Mutating a minibinder against a metal-binding protein

The target is a metal-binding protein from the Terrabacteria group, possibly a single domain of it: MDKLYKLIDDKGNEYLSKDKGKYGGYNGKEKIYGRLDCKSANSWIEKGYYVDKRVFFASEYDAVMAGFRPCGYCMREKYLLWKSDPIKFKESIINQNKDMEM

The starting binder: GEEEEDENMSEEDKIAKTMSARDDIMVILEEYDPKAVKMRFEFHKVSTLRELKNLLVRLLKIDEFKDLKSVIEKELKKLQ

A model of the two together, with the target as the first chain:
């Protein structure tokens, strides 16, 4: 049986895909997204903290629009922007996505 | 059958508290002393409040971070 990943779209809806996507996430009481290779997330996964909480995203836009904030380790600069000015952070992600006209 | 899982929500609450405290403390330390960036991975390996307290106690003993001593002591008191 092929491995299926749980992804979350830009409206917060879960869906299954064989494609892991470009970002990983933690969907617990805290909602955090980050790089797929994040050492912090990998350490927590190895300890079993992500059981039933591990999610993925096709894009950073999807993660942010679904209400996930950047990882404080692997996305430190974006995390600090989000922490200090979450509106400006979200606007920067939306503006990146507008260049695609989708 | 009987179940004793009334505390399942408390485990997720413990995880959320640990993540929040870790992240907040790292922001504070880096604002006071940019050298604290060296400790990012050590802080982000922390997965329990007990581990967080232990790491802060270890930092109090490192001369390189002596400027953070009063801030670390303040944060330790908040964690009890």
């Amino acid at each position: 049986m092929d491995k299926l990943y749980k992804l979350i779209d830009d409206k917060g809806n879960e869906y299954l895909s064989k494609d892991k996507g470009k970002y990983g996430g933690y969907n617990g009481k805290e909602k955090i997204y980050g790089r797929l290779d994040c050492k912090s997330a990998n350490s927590w996964i190895e300890k079993g903290y992500y059981v039933d909480k591990r999610v993925f995203f096709a894009s950073e836009y999807d993660a942010v629009m679904a209400g996930f904030r950047p990882c404080g380790y692997c996305m430190r600069e974006k995390y600090l922007l989000w922490k200090s000015d979450p509106i400006k952070f979200k606007e920067s992600i939306i503006n990146q996505n507008k260049d695609m006209e989708m | 059958g009987e179940e004793e899982e009334d505390e399942n929500m408390s485990e997720e609450d413990k995880i959320a508290k640990t993540m929040s405290a870790r992240d907040d403390i790292m922001v504070i330390l880096e604002e006071y002393d940019p050298k604290a960036v060296k400790m990012r991975f050590e802080f982000h390996k922390v997965s329990t409040l007990r581990e967080l307290k232990n790491l802060l106690v270890r930092l109090l003993k490192i001369d390189e971070f002596k400027d953070l001593k009063s801030v670390i002591e303040k944060e330790l008191k908040k964690l009890q």

All structures here are computed, and so is every verdict on whether a mutation helps, hurts or leaves binding alone.

The first variant changes the binder by A to D at position 16 and E to M at position 30, both in helix 1. A16 grazes the target's K29 and E30, while the binder's own E30 forms a salt bridge with target R76. The pair is predicted to be deleterious. D16 hydrogen bonds to target Y26 and the K29 backbone, but M30 hardly reaches R76. Losing that bridge, or placing an acid beside the target's E30, may outweigh the new bonds.

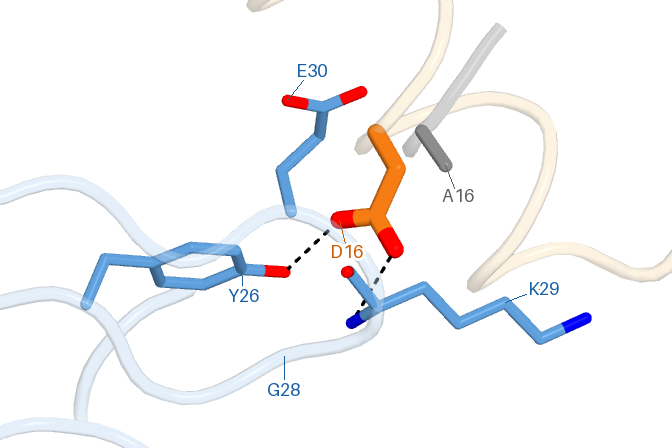
A to D at position 16 near target Y26, K29 and E30, with the old side chain gray, the new one orange and target residues blue. These views use one predicted model apiece and draw its polar contacts as dashes; the description keeps to bonds found in a majority of the models.

Next come E to S at position 12, R to S at position 22 and S to E at position 47. E12 touches target K29 and K53, R22 sits near the like-charged target R69, and loop residue S47 hydrogen bonds to target K47 and Y49. The prediction is strongly deleterious. No reliable pose emerges, so the cause is unclear.

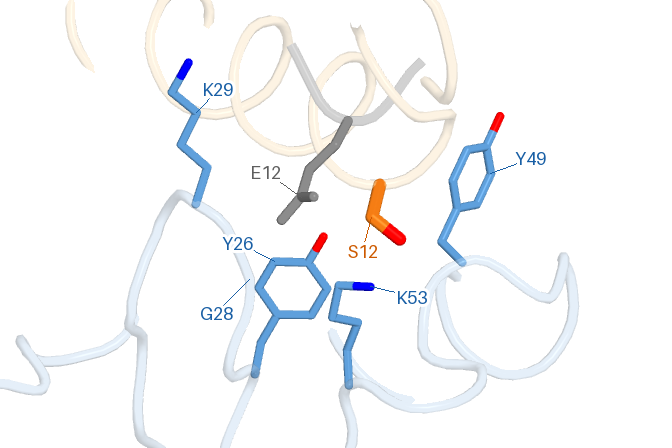
E to S at position 12, overlaid on the earlier pose, near target K29 and K53.

Variant 3 combines M to F at position 26 with F to V at position 41 and H to V at position 44, the latter two in helix 2. M26 brushes target R76, F41 lies against target K39 and Y73, and H44 against target S40, G72 and Y73. This set is predicted to be beneficial and becomes the running best. F26 and V44 both pack on Y73, V41 has no steady contact, and binder R22 now hydrogen bonds to target S40 and S43. Trimming helix 2 may let helix 1 settle closer, though no single mutation can be credited.

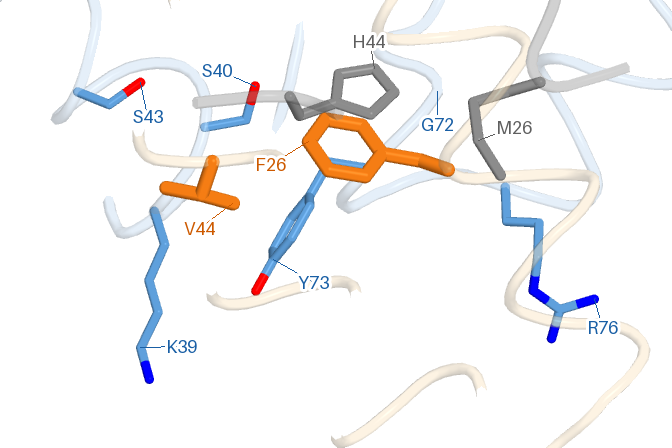
H to V at position 44 and M to F at position 26, with target S40, S43 and Y73.

On that background, variant 4 makes D to E at position 13 and S to N at position 20. D13 pairs with target K29, and S20 only skims target E30, R69 and Y79. The changes are predicted to be beneficial, and both join the running best. E13 keeps the salt bridge, while N20 hydrogen bonds to the target's E30 and R69. An amide both donates and accepts hydrogen bonds, which plausibly suits a spot between opposite charges.

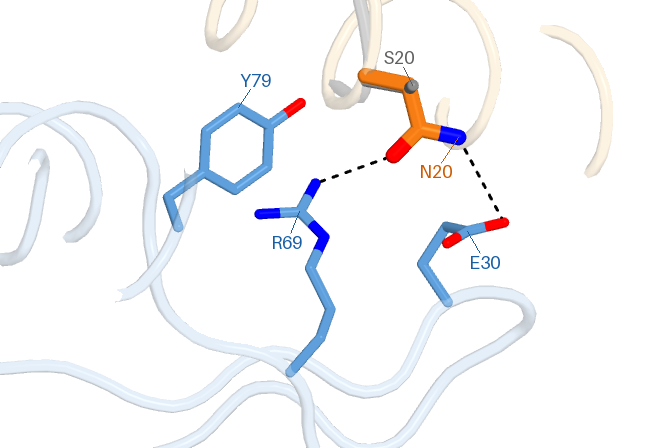
S to N at position 20, with target E30, R69 and Y79.

Variant 5 brings A to D at position 16, F to L at position 26 and V to H at position 44. A16 rests on target K29 and E30, and the other two on target Y73. Together they are predicted to be highly deleterious. There is no dependable pose, but disturbing both partners of Y73 is one possible cause.

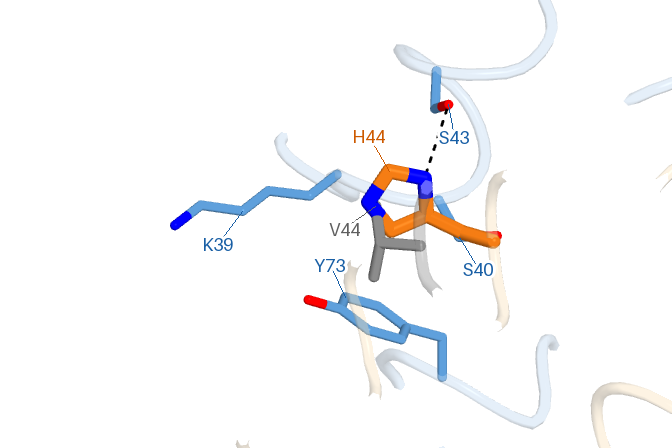
V to H at position 44, with target S40, S43 and Y73.

Now take E to D at position 13 and D to T at position 23. E13 bridges to target K29, while D23 bridges to target R69 and hydrogen bonds to the target's G72 backbone. A large deleterious effect is predicted. D13 still reaches K29, but T23 keeps only packing on target G72 and Y79, and binder N20 lets go of R69. The missing charge at position 23 is the likelier culprit.

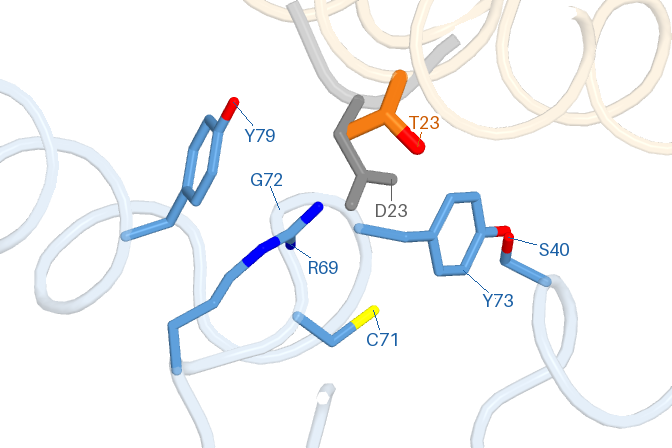
D to T at position 23, with target R69, G72 and Y79.

Variant 7 has V to F at position 41, V to H at position 44 and S to A at position 47. V41 has no regular partner, V44 touches target S43 and Y73, and S47 hydrogen bonds to target K47 and Y49. It is predicted to be strongly deleterious. F41 finds no partner either, H44 adds packing on target K39 and S40, and A47 loses both hydrogen bonds. The lost hydroxyl or the added bulk could be responsible.

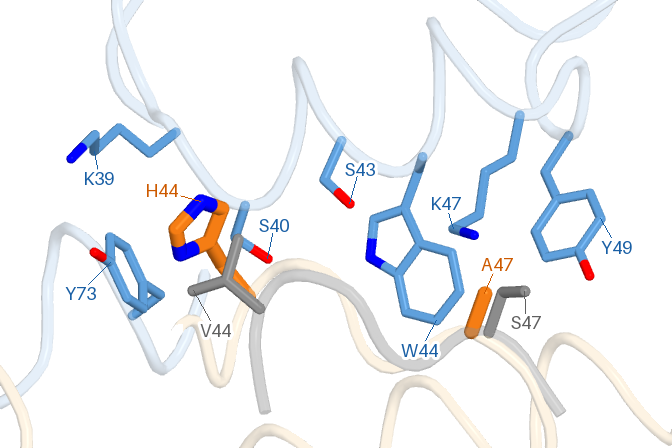
V to H at position 44 and S to A at position 47, with target S43, K47, Y49 and Y73.

Variant 8 carries I to V at position 15, S to A at position 47 and T to V at position 48. All three original residues touch target Y49, T48 only faintly. The result is predicted to be severely deleterious. With no trustworthy pose, I can only suspect weakened contact around that tyrosine.

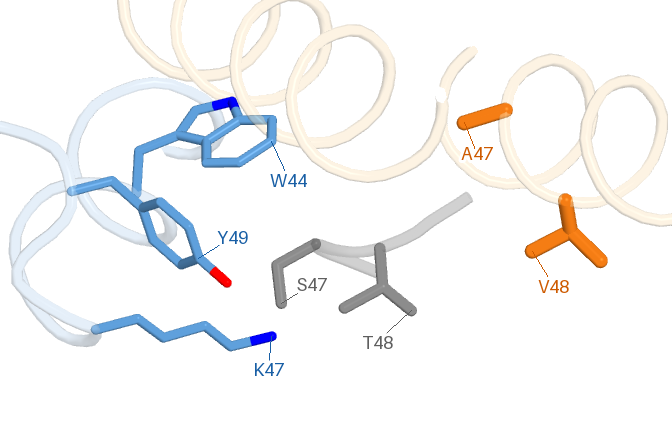
S to A at position 47 and T to V at position 48, overlaid on the earlier pose, with target W44, K47 and Y49.

In variant 9, E to M at position 30 accompanies V to F at position 41. Binder E30 pairs with target R76, and V41 has no steady contact. These are predicted to be deleterious. M30 packs on R76 without the salt bridge, and F41 adds no contact. As in the first variant, grease seems a poor substitute for charge here.

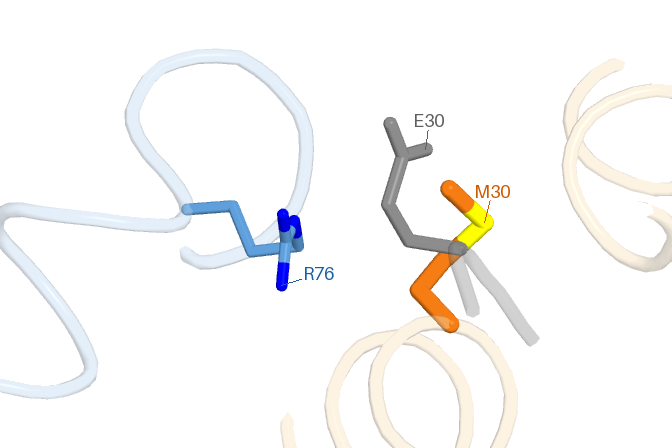
E to M at position 30, beside target R76.

Variant 10 pairs F to L at position 26 with K to D at position 45. F26 lies on target Y73, and the K45 backbone hydrogen bonds to target K47. The predicted effect is strongly deleterious. L26 still touches Y73, and D45 keeps the backbone bond and adds one to target S43. However, binder R22 loses its hold on target W44 and the S40 backbone, which may explain part of the drop.

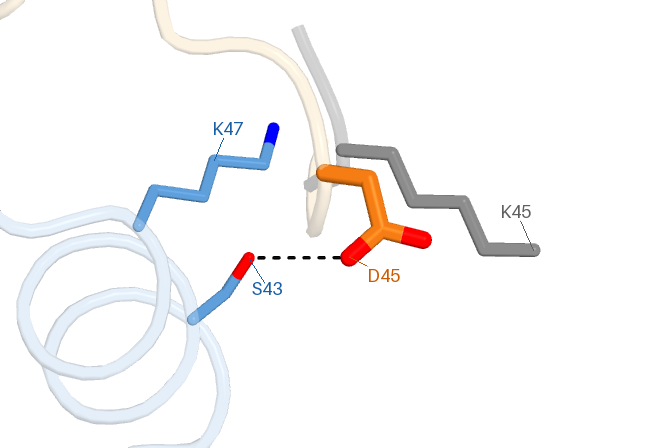
K to D at position 45, with target S43 and K47.

Then come M to E at position 9, E to Q at position 30 and V to I at position 46. Loop residues M9 and V46 make little or no contact, whereas binder E30 bridges to target R76. This trio is predicted to be deleterious. E9 and I46 add almost nothing, and Q30 merely packs on R76. Glutamine has glutamate's shape without its charge, so the bridge again looks important.

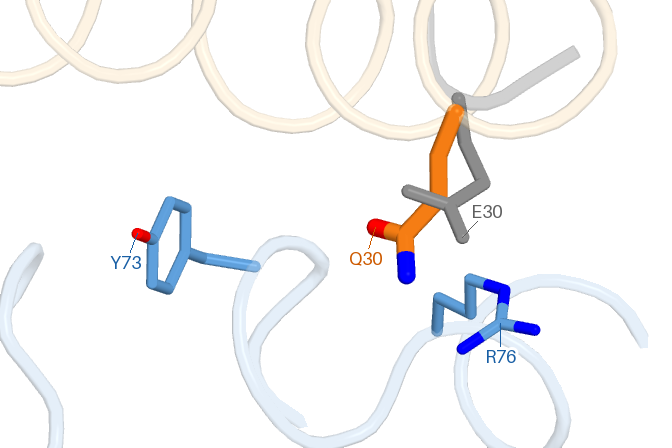
E to Q at position 30, with target Y73 and R76.

Variant 12 consists of V to F at position 41 and V to H at position 44. Of the old residues, only V44 steadily contacts the target, at S43 and Y73. Restoring these starting residues is predicted to be highly deleterious. Both pack on Y73, yet binder R22 loses its bond to the target's S40 backbone. The bulk may hinder helix 1 from seating. Since F41 came with a smaller loss in variant 9, H44 is the stronger suspect.

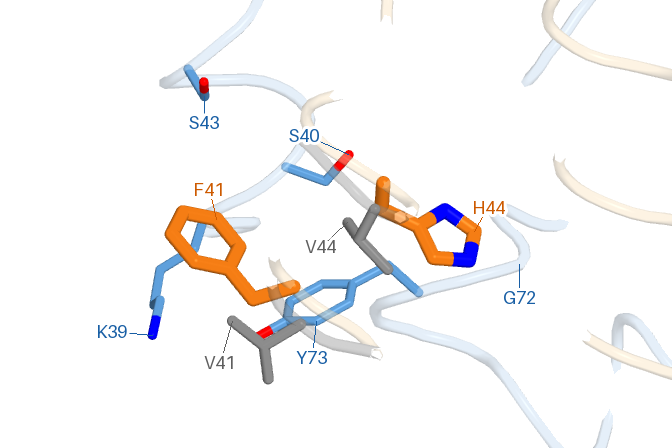
V to H at position 44 and V to F at position 41, with the old binder overlaid on the new pose, near target K39, S40 and Y73.

Variant 13 introduces E to Q at position 13, M to G at position 19 and K to T at position 45. E13 pairs with target K29, M19 nestles against target Y26, I32 and W44, and K45 bonds to target K47 through its backbone. The combination is predicted to be severely deleterious. No convincing pose forms. Glycine would leave the hydrophobic patch uncovered and could destabilize the helix.

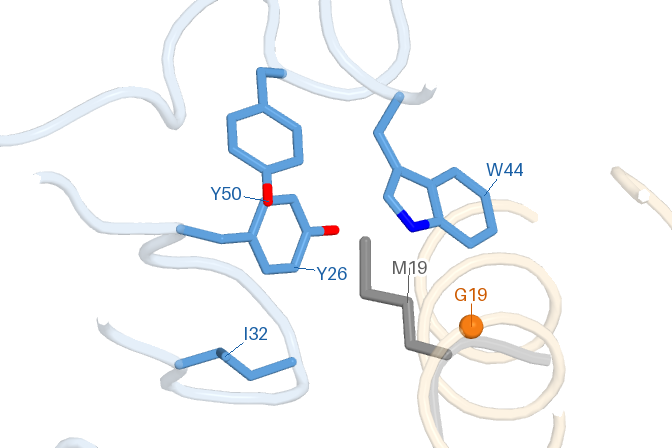
M to G at position 19, overlaid on the earlier pose, with target Y26, I32 and W44.

Consider N to S at position 20, E to M at position 30 and R to L at position 40. N20 bonds to target E30 and R69, binder E30 to target R76, and R40 just grazes target Y73. A strongly deleterious outcome is predicted. The model finds no reliable pose, perhaps because two polar anchors go at once.

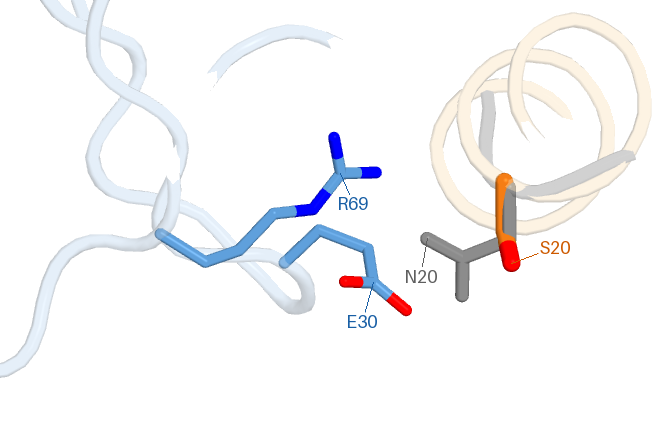
N to S at position 20, with target E30 and R69.

Variant 15 makes E to Q at position 2, E to D at position 13 and M to K at position 19. E2 has no lasting contact, E13 pairs with target K29, and M19 covers target Y26, I32 and W44. It is predicted to be very deleterious. The pose is uncertain, but a charge on that hydrophobic patch is a plausible reason.

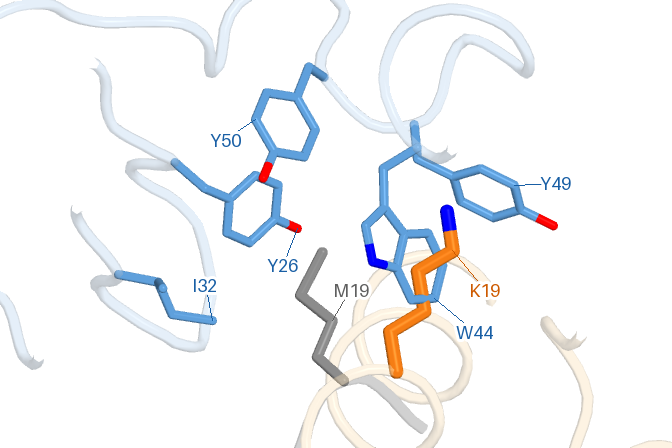
M to K at position 19, overlaid on the earlier pose, with target Y26, I32 and W44.

Variant 16 combines I to Q at position 15, F to L at position 26 and E to N at position 30. The old residues contact target Y49, Y73 and R76, respectively. These mutations are predicted to be strongly deleterious. Each replacement still touches its partner, but the R76 salt bridge disappears, as does the one from binder E12 to target K53. Leucine may also match Y73 less well than an aromatic ring does.

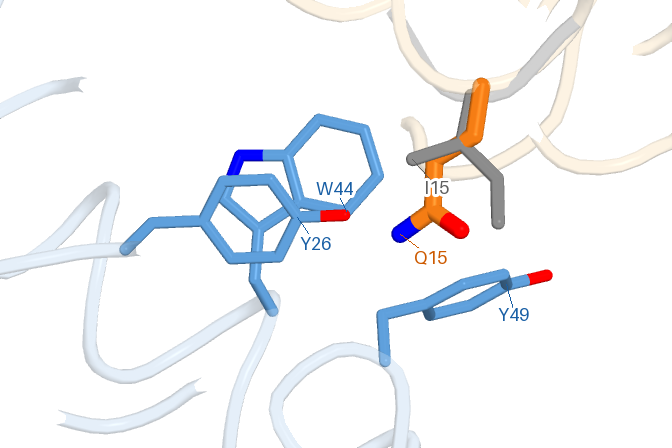
I to Q at position 15, with target Y26, W44 and Y49.

The best design overall is variant 4, which includes the mutations of variant 3 and is predicted to bind far better than the start: GEEEEDENMSEEEKIAKTMNARDDIFVILEEYDPKAVKMRVEFVKVSTLRELKNLLVRLLKIDEFKDLKSVIEKELKKLQ

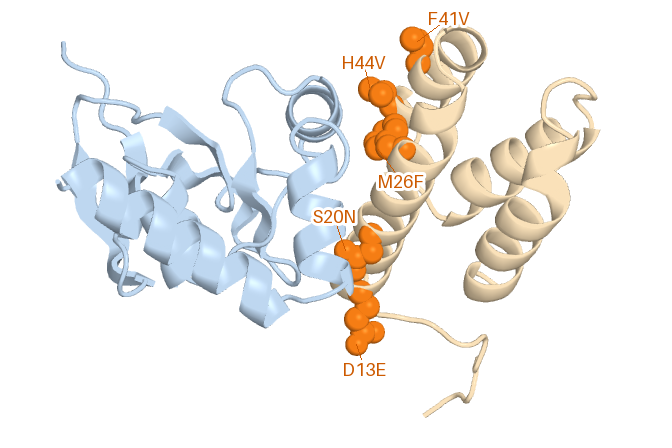
The final complex, with the target pale blue, the binder pale orange and side chains that differ from the start as orange spheres.

Mutations always came in groups, so preferences at single positions are inferences. The predictions favor a helix 1 that offers acids to the target's basic residues: E12 to K53, E13 to K29, D23 to R69, D24 to K83 and E30 to R76. They also favor hydrophobic M19 on target Y26, I32 and W44, I15 on target Y49, and aromatic F26 on target Y73. Among the binder's hydrogen-bonding residues, N20 spans target E30 and R69, R22 reaches target S40, and S47 holds target K47 and Y49.

Compact side chains are favored at binder positions 16, 41 and 44. The predictions argue against neutralizing position 23 or 30, putting glycine or lysine at 19, using leucine at 26, and restoring bulk to helix 2, even where it adds contacts.